Biochemist: The target is a bacterial stress-response A/B barrel domain-containing protein: MIRHIVLFRFKPGVSWDDPRALEAEGMAAKVGGEVPDLQEWSTGRNISTRPIAYDFAVIGLLEDEAALDRYLVHPFHQEAIRKWREISEWVIADLEE

The starting design is an 89-residue minibinder: SNRERALRIVERFIENFYEALIEIIRNNPEEEARRQYEELIRDTLEGARGYLEEYGISEEDQERILEEARRKLEAHGRELFANFEEIRQ

Computed backbone of the complex, before any changes:
């Protein structure tokens, strides 16, 4: 099993007041229902006040590398990424479980 | 290797394109299907480029890989539009 973790950080000048952030959040929330390979999917806004905290996270569960590859190229995921790329940068970790 | 994984992902984009174009043809009159086909080419290559960049593929190799991918997408388009009416059955 692969635990897929993505942490997003807003670009300068972007906040949750930005309509683009609200749209990107909504699309990310829908990824779990749109991509069949995702066995688990959760998203959430950061609540930490620490300076090193990122702004938003998604966490998914995939069976294997083939499932991960299908998720990566899935059209809905690609559209969500296009929205997030406008307003953020991100880092990832894929963990073996 | 990073190159092998990147090429595998590009091939999956090409497979997704083929299936998506079949559905476009099934659900649209030819003029609209051809418009959506052109958009699908651009979207497919944009997505594939994103992963080539992520895997650290050089700009020169990216252009070579994406040009080959474009040729495959266009070959799929020619095949599927040549069979437009049969696919709609």
């Amino acid at each position: 099993m692969i635990r897929h973790i993505v942490l997003f950080r807003f670009k300068p000048g972007v906040s949750w007041d930005d309509p683009r952030a609200l749209e990107a959040e909504g699309m990310a929330a829908k990824v779990g229902g749109e991509v069949p390979d995702l066995q688990e999917w959760s998203t959430g806004r950061n609540i930490s006040t620490r300076p090193i905290a990122y702004d938003f996270a998604v966490i998914g569960l995939l069976e294997d590398e083939a499932a991960l590859d299908r998720y990566l190229v899935h059209p809905f995921h690609q559209e969500a990424i296009r929205k997030w790329r406008e307003i953020s940068e991100w880092v990832i970790a894929d963990l073996e479980e | 290797s990073n190159r092998e994984r990147a090429l595998r992902i590009v091939e999956r984009f090409i497979e997704n394109f083929y299936e998506a174009l079949i559905e476009i043809i099934r659900n649209n009159p030819e003029e609209e299907a051809r418009r959506q086909y052109e958009e699908l080419i651009r979207d497919t290559l944009e997505g594939a480029r994103g992963y080539l960049e992520e895997y650290g593929i050089s700009e020169e190799d990216q252009e070579r890989i994406l040009e080959e991918a474009r040729r495959k997408l266009e070959a799929h388009g020619r095949e599927l539009f040549a069979n437009f009416e049969e696919i709609r059955q």

Where do they meet?

Structural biologist: Binder helices 1 and 2 face a mostly helical target surface, including acidic E65 and D69, hydrophobic L72, V73 and P75, and polar Q78, E79 and R82. All structures and effects here are computed predictions, plausible but unverified by measurement.

Biochemist: What does G47→H do in binder helix 2?

Structural biologist: The glycine only grazes target Q78. The swap is predicted to be deleterious, and no reliable bound arrangement emerges. A bulky ring may not fit so near the target.

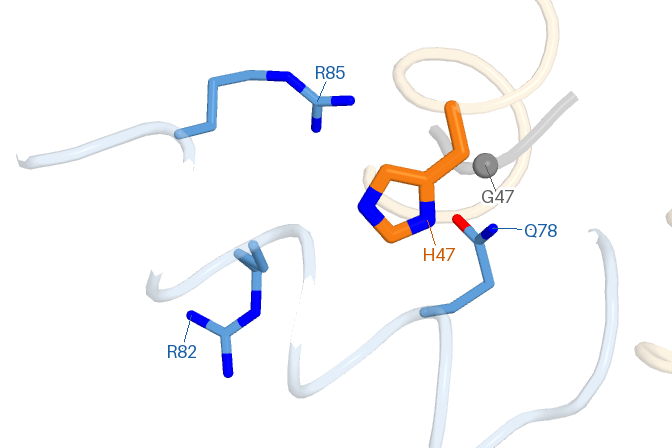
G47→H near target Q78, R82 and R85, with the old residue gray, the new orange and the target's blue. Dashes in these pictures mark polar contacts in a single prediction; only those that persist from model to model count as bonds in the text.

Biochemist: And R12→L, in helix 1?

Structural biologist: The arginine lies against target D69 and V73, forming a salt bridge with D69 but sitting near positively charged R70. Leucine is predicted to strengthen binding greatly, and this variant becomes the running best. It keeps both packing contacts, so relief from charge repulsion and a better hydrophobic match to V73 probably outweigh the lost bridge.

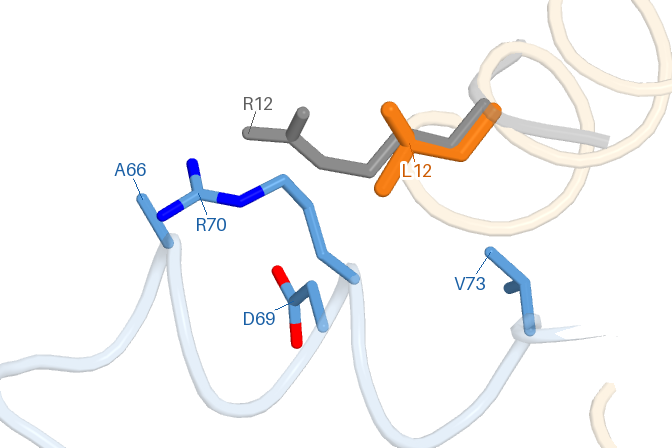
R12→L beside target D69, R70 and V73.

Biochemist: With that leucine in place, what about D43→Y + Y51→F?

Structural biologist: On binder helix 2, D43 brushes target R82, while Y51 rests on target L72 and hydrogen-bonds to its backbone and to Q78. The pair is expected to reduce affinity. The new tyrosine packs against R82, and phenylalanine retains L72 without either hydrogen bond. The missing hydroxyl could matter, but neither swap is isolated.

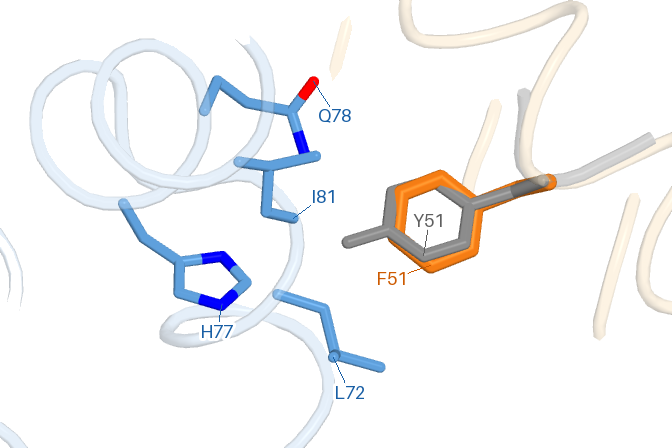
Y51→F among target L72, H77, Q78 and I81.

Biochemist: How does I9→H + Y51→V fare?

Structural biologist: Binder I9, in helix 1, leans on target D69, and Y51 engages target L72 and Q78. Binding is predicted to weaken sharply, with no dependable pose to inspect. Putting a polar ring at one packing position while shortening another may leave the surfaces poorly matched.

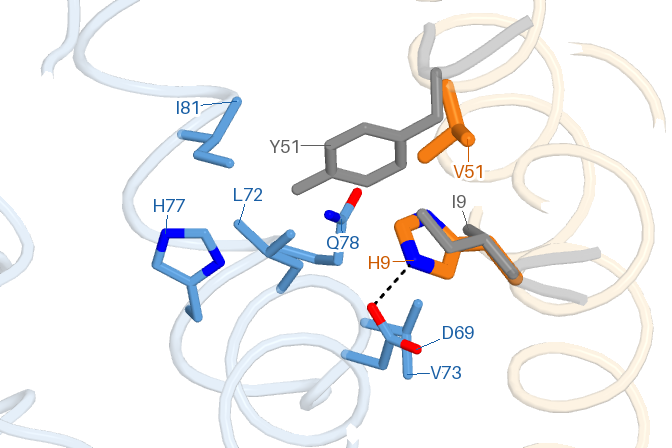
I9→H + Y51→V near target D69, L72, V73 and Q78.

Biochemist: What about L12→Y + G47→S?

Structural biologist: Binder L12 covers target D69 and V73, and G47 just reaches target Q78. This variant is predicted to be strongly deleterious. Its placement on the target is uncertain; both residues grow, so crowding at either is possible.

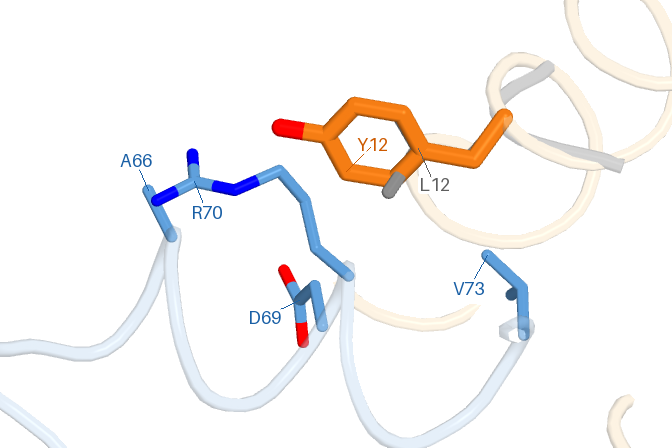
L12→Y beside target D69, R70 and V73.

Biochemist: And F13→V + N16→M, both in helix 1?

Structural biologist: F13 sits against target V73 and Q78, and N16 hydrogen-bonds to the V73 backbone. Together the swaps are expected to reduce affinity greatly, and no trustworthy pose remains. Valine has less reach and methionine lacks the amide, so either could undermine the hold around V73.

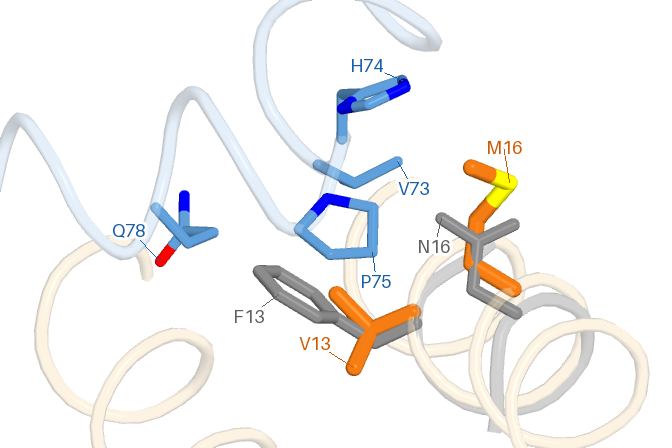
F13→V + N16→M near target V73, H74, P75 and Q78.

Biochemist: What happens with R5→N?

Structural biologist: Early in binder helix 1, R5 packs against target E65 and forms salt bridges with E65 and D69. Asparagine is predicted to weaken binding. It makes no lasting target contact, presumably because it is short and offers this acidic patch no positive charge.

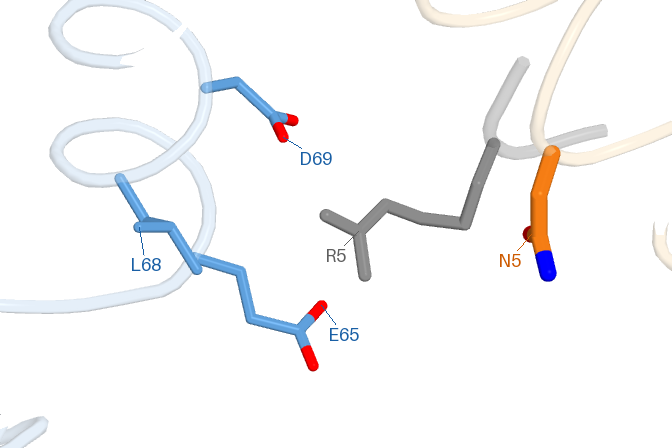
R5→N facing target E65, L68 and D69.

Biochemist: How about A20→Q + D43→K?

Structural biologist: Binder A20, in helix 1, has no stable target contact, and D43 only skims target R82. The combination is predicted to be beneficial and becomes the running best. Glutamine reaches target P75. Lysine forms a salt bridge with target E79 and, despite their like charges, gains packing and a backbone hydrogen bond with R82. Binder Y51 loses its bond to target Q78. The wider interface probably helps, though this variant cannot divide the credit.

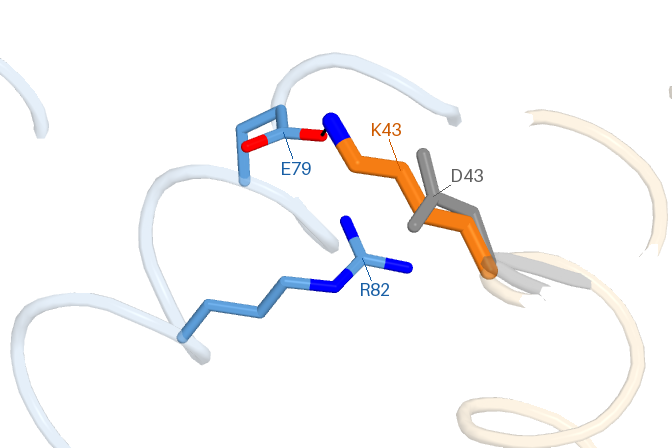
D43→K beside target E79 and R82.

Biochemist: From there, what does K43→N do?

Structural biologist: It replaces the lysine engaging target E79 and R82, and is expected to reduce affinity. Asparagine holds neither partner, suggesting that a side chain reaching this patch contributes in its own right.

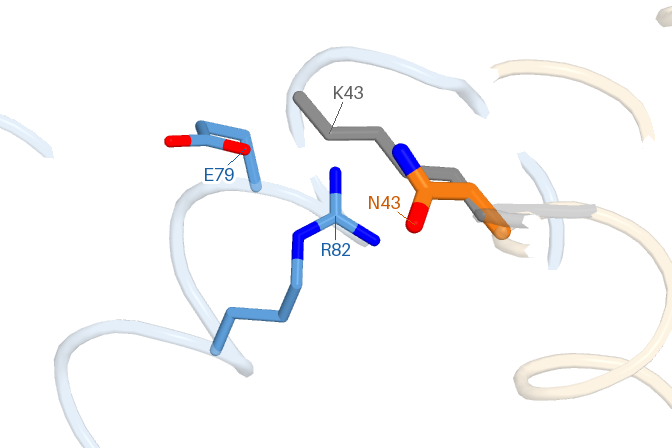
K43→N beside target E79 and R82.

Biochemist: And I9→L + F13→M?

Structural biologist: In the running best, I9 makes only glancing contact with target D69, L72 and V73, while F13 rests on V73 and Q78. The pair is expected to enhance affinity, and both swaps carry forward. Leucine settles against all three neighbours, and methionine keeps the ring's partners. Binder Y51 regains its bond to target Q78, while binder R8 loses a salt bridge to target E65. A closer hydrophobic fit is the likely benefit, from either swap or both.

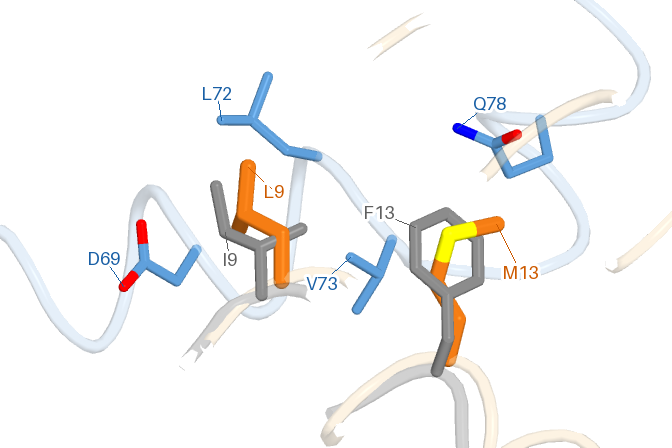
I9→L + F13→M against target D69, L72, V73 and Q78.

Biochemist: What about Y51→I?

Structural biologist: The tyrosine packs against target L72 and hydrogen-bonds to its backbone and Q78. Replacing it is predicted to be neutral, so Y51 stays. Isoleucine only brushes target V73 and Q78, and binder L9 leaves L72, but binder E46 gains packing on target R82. That may compensate; the tyrosine's hydrogen bonds appear dispensable here.

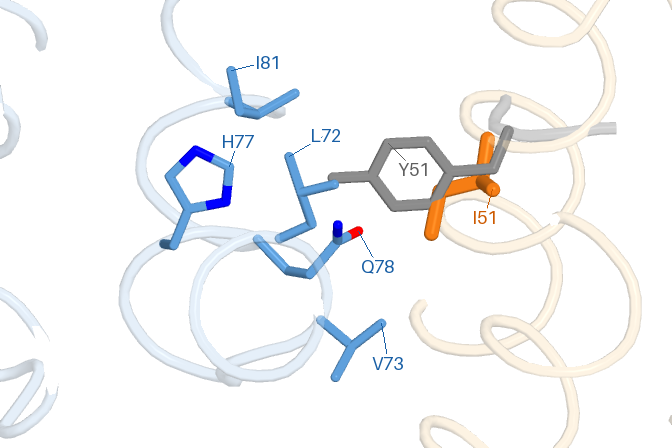
Y51→I among target L72, V73 and Q78.

Biochemist: How does R5→K + L12→Y compare?

Structural biologist: Binder R5 bridges target E65 and D69, and L12 lies on D69 and V73. This pair is predicted to weaken binding. Lysine keeps only the E65 bridge, while tyrosine retains both of leucine's partners. Either the lost bridge or the larger ring could be responsible.

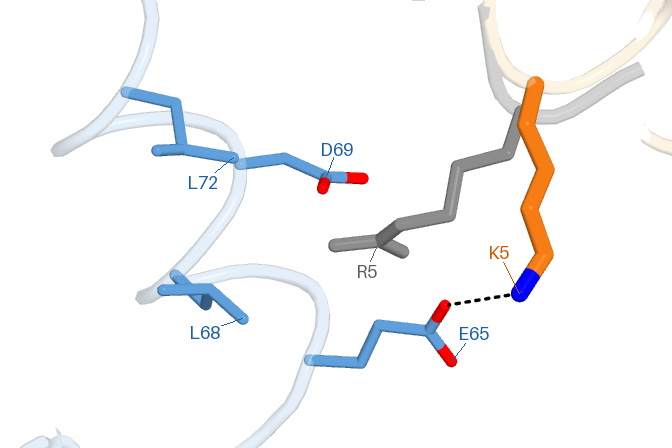
R5→K near target E65, L68, D69 and L72.

Biochemist: And R5→K alone?

Structural biologist: Exchanging that arginine, with its bridges to target E65 and D69, is expected to leave affinity about unchanged, and R5 is retained. Lysine scarcely contacts E65, so positive charge near the patch may matter more than particular bridges. This also points to L12→Y as the liability in the preceding pair.

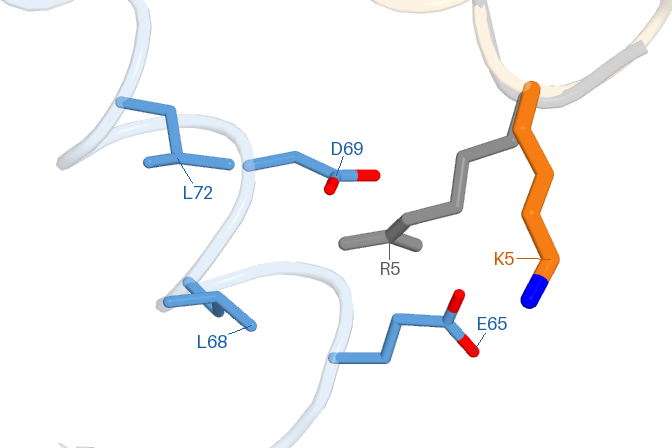
R5→K facing target E65 and D69.

Biochemist: What does L12→V + K43→H do?

Structural biologist: L12 contacts target D69 and V73; K43 lies along target E79 and R82, bridging to E79. The predicted effect is neutral, leaving the running best unchanged. Valine keeps V73 and histidine keeps R82. Binder L9 loses target L72, but binder E46 gains a salt bridge with target R85 and binder Y51 packs against target Q78, perhaps offsetting the losses.

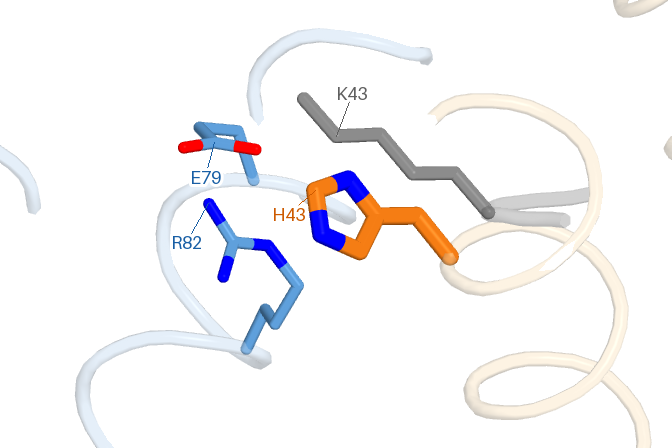
K43→H beside target E79 and R82.

Biochemist: And Y18→R + Y51→K?

Structural biologist: Y18, in helix 1, has no persistent target contact, whereas Y51 engages target L72 and Q78. The variant is predicted to be deleterious. Arginine also finds no partner, and lysine keeps L72 packing without the hydrogen bonds, although binder R8 regains target E65. Since isoleucine is tolerated without those bonds, the cost may lie in placing charge beside L72, or in disturbing the binder itself at position 18.

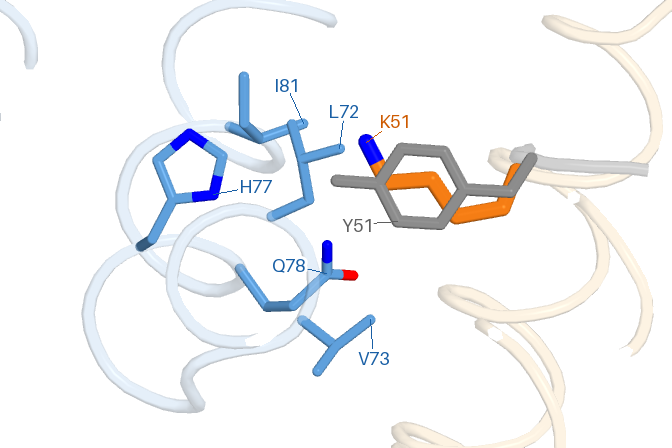
Y51→K among target L72, V73 and Q78.

Biochemist: What about R5→Y + G47→Q?

Structural biologist: R5 pairs with target E65 and D69, and G47 lightly touches target Q78. A large drop in affinity is expected. Tyrosine packs and hydrogen-bonds with D69, while glutamine meets Q78 and bonds to the target V73 backbone. However, binder L9 loses target L72 and binder M13 loses Q78. The new contacts probably cannot repay the lost charge and disturbed packing.

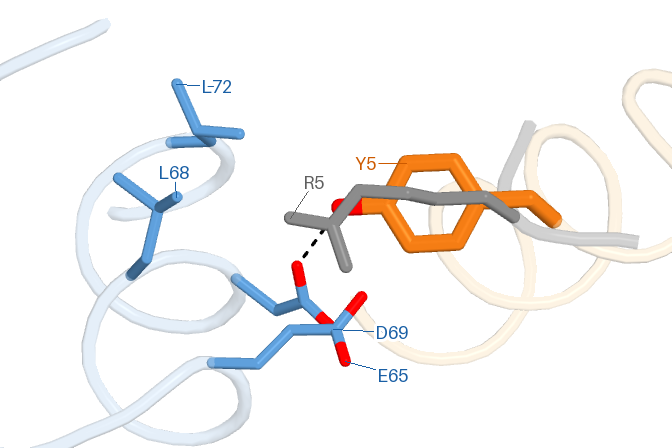
R5→Y near target E65, D69 and L72.

Biochemist: How does M13→L fare?

Structural biologist: The methionine nestles against target V73 and Q78. Leucine is predicted to be neutral, so M13 remains. Both contacts persist, suggesting that either hydrophobic side chain fills the space adequately.

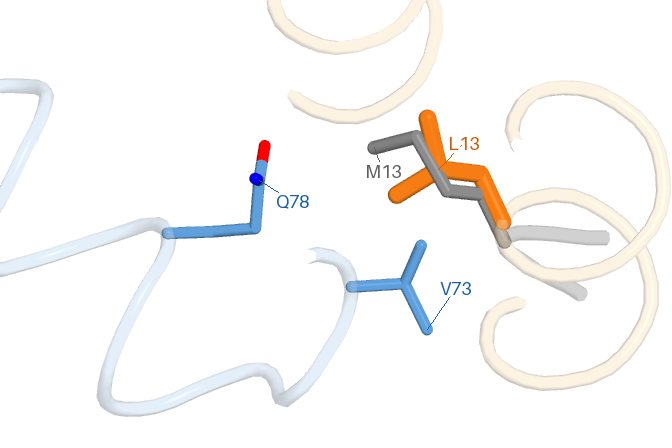
M13→L against target V73 and Q78.

Biochemist: And V10→I?

Structural biologist: This helix 1 valine makes no consistent contact with the target. Predicted binding is essentially unchanged, and the swap is not kept. Isoleucine makes none either, which probably explains the indifference.

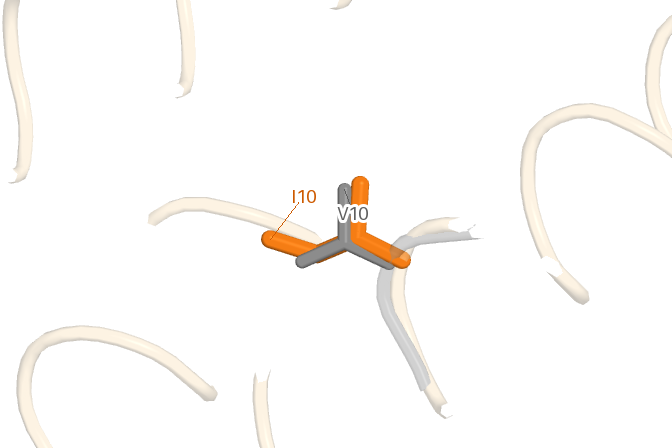
V10→I, with no target residue near enough to show.

Biochemist: What happens with R5→M + L12→S?

Structural biologist: R5 bridges target E65 and D69, and L12 covers D69 and V73. These swaps are predicted to weaken binding. Methionine finds no steady partner and serine keeps only V73, so lost charge and reduced hydrophobic surface may both contribute.

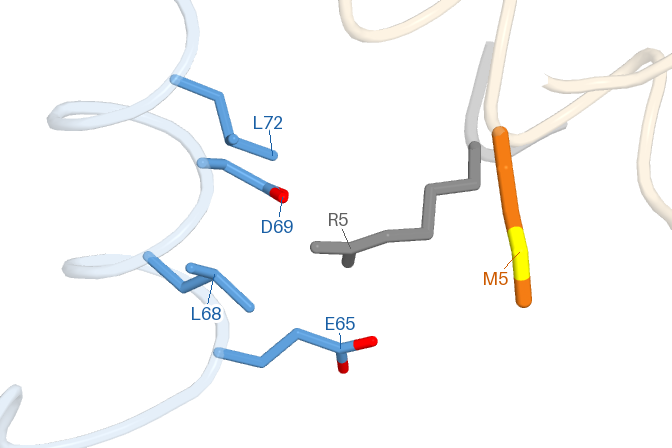
R5→M facing target E65, L68 and D69.

Biochemist: Which design is best overall?

Structural biologist: The one carrying I9→L + R12→L + F13→M + A20→Q + D43→K. Its interface is confidently modelled, and it is predicted to bind far better than the start: SNRERALRLVELMIENFYEQLIEIIRNNPEEEARRQYEELIRKTLEGARGYLEEYGISEEDQERILEEARRKLEAHGRELFANFEEIRQ

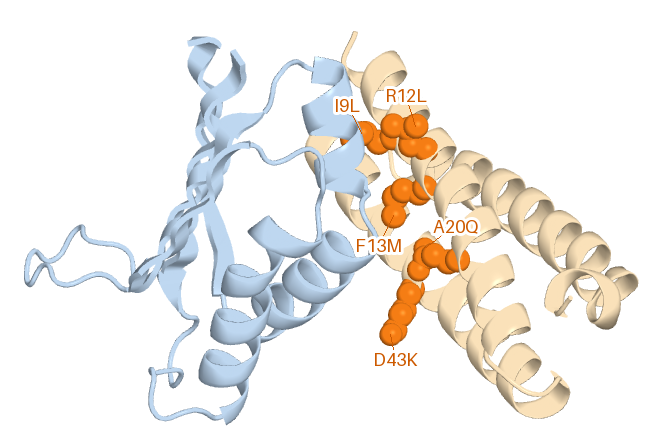
The final complex, with the target pale blue, the binder pale orange and the changed side chains as orange spheres.

Biochemist: So what does this target want from a binder?

Structural biologist: The predictions favor aliphatic side chains at binder positions 9, 12 and 13, gathered around target V73: leucine at 9 and 12, and methionine or leucine at 13. On one flank they favor arginine or lysine at 5, near target E65 and D69. On the other, they favor a residue at 43 that reaches target E79 or R82, as lysine does, with binder E46 bridging to R82 alongside.

Binder N16 bonds to the target V73 backbone and binder Q20 rests on target P75, though neither is varied alone. Position 51 accepts tyrosine or isoleucine, and 47 looks best left as glycine.

The predictions argue against arginine or tyrosine at 12, asparagine at 43, an uncharged residue at 5 and added bulk at 47, although some of that evidence comes from paired swaps.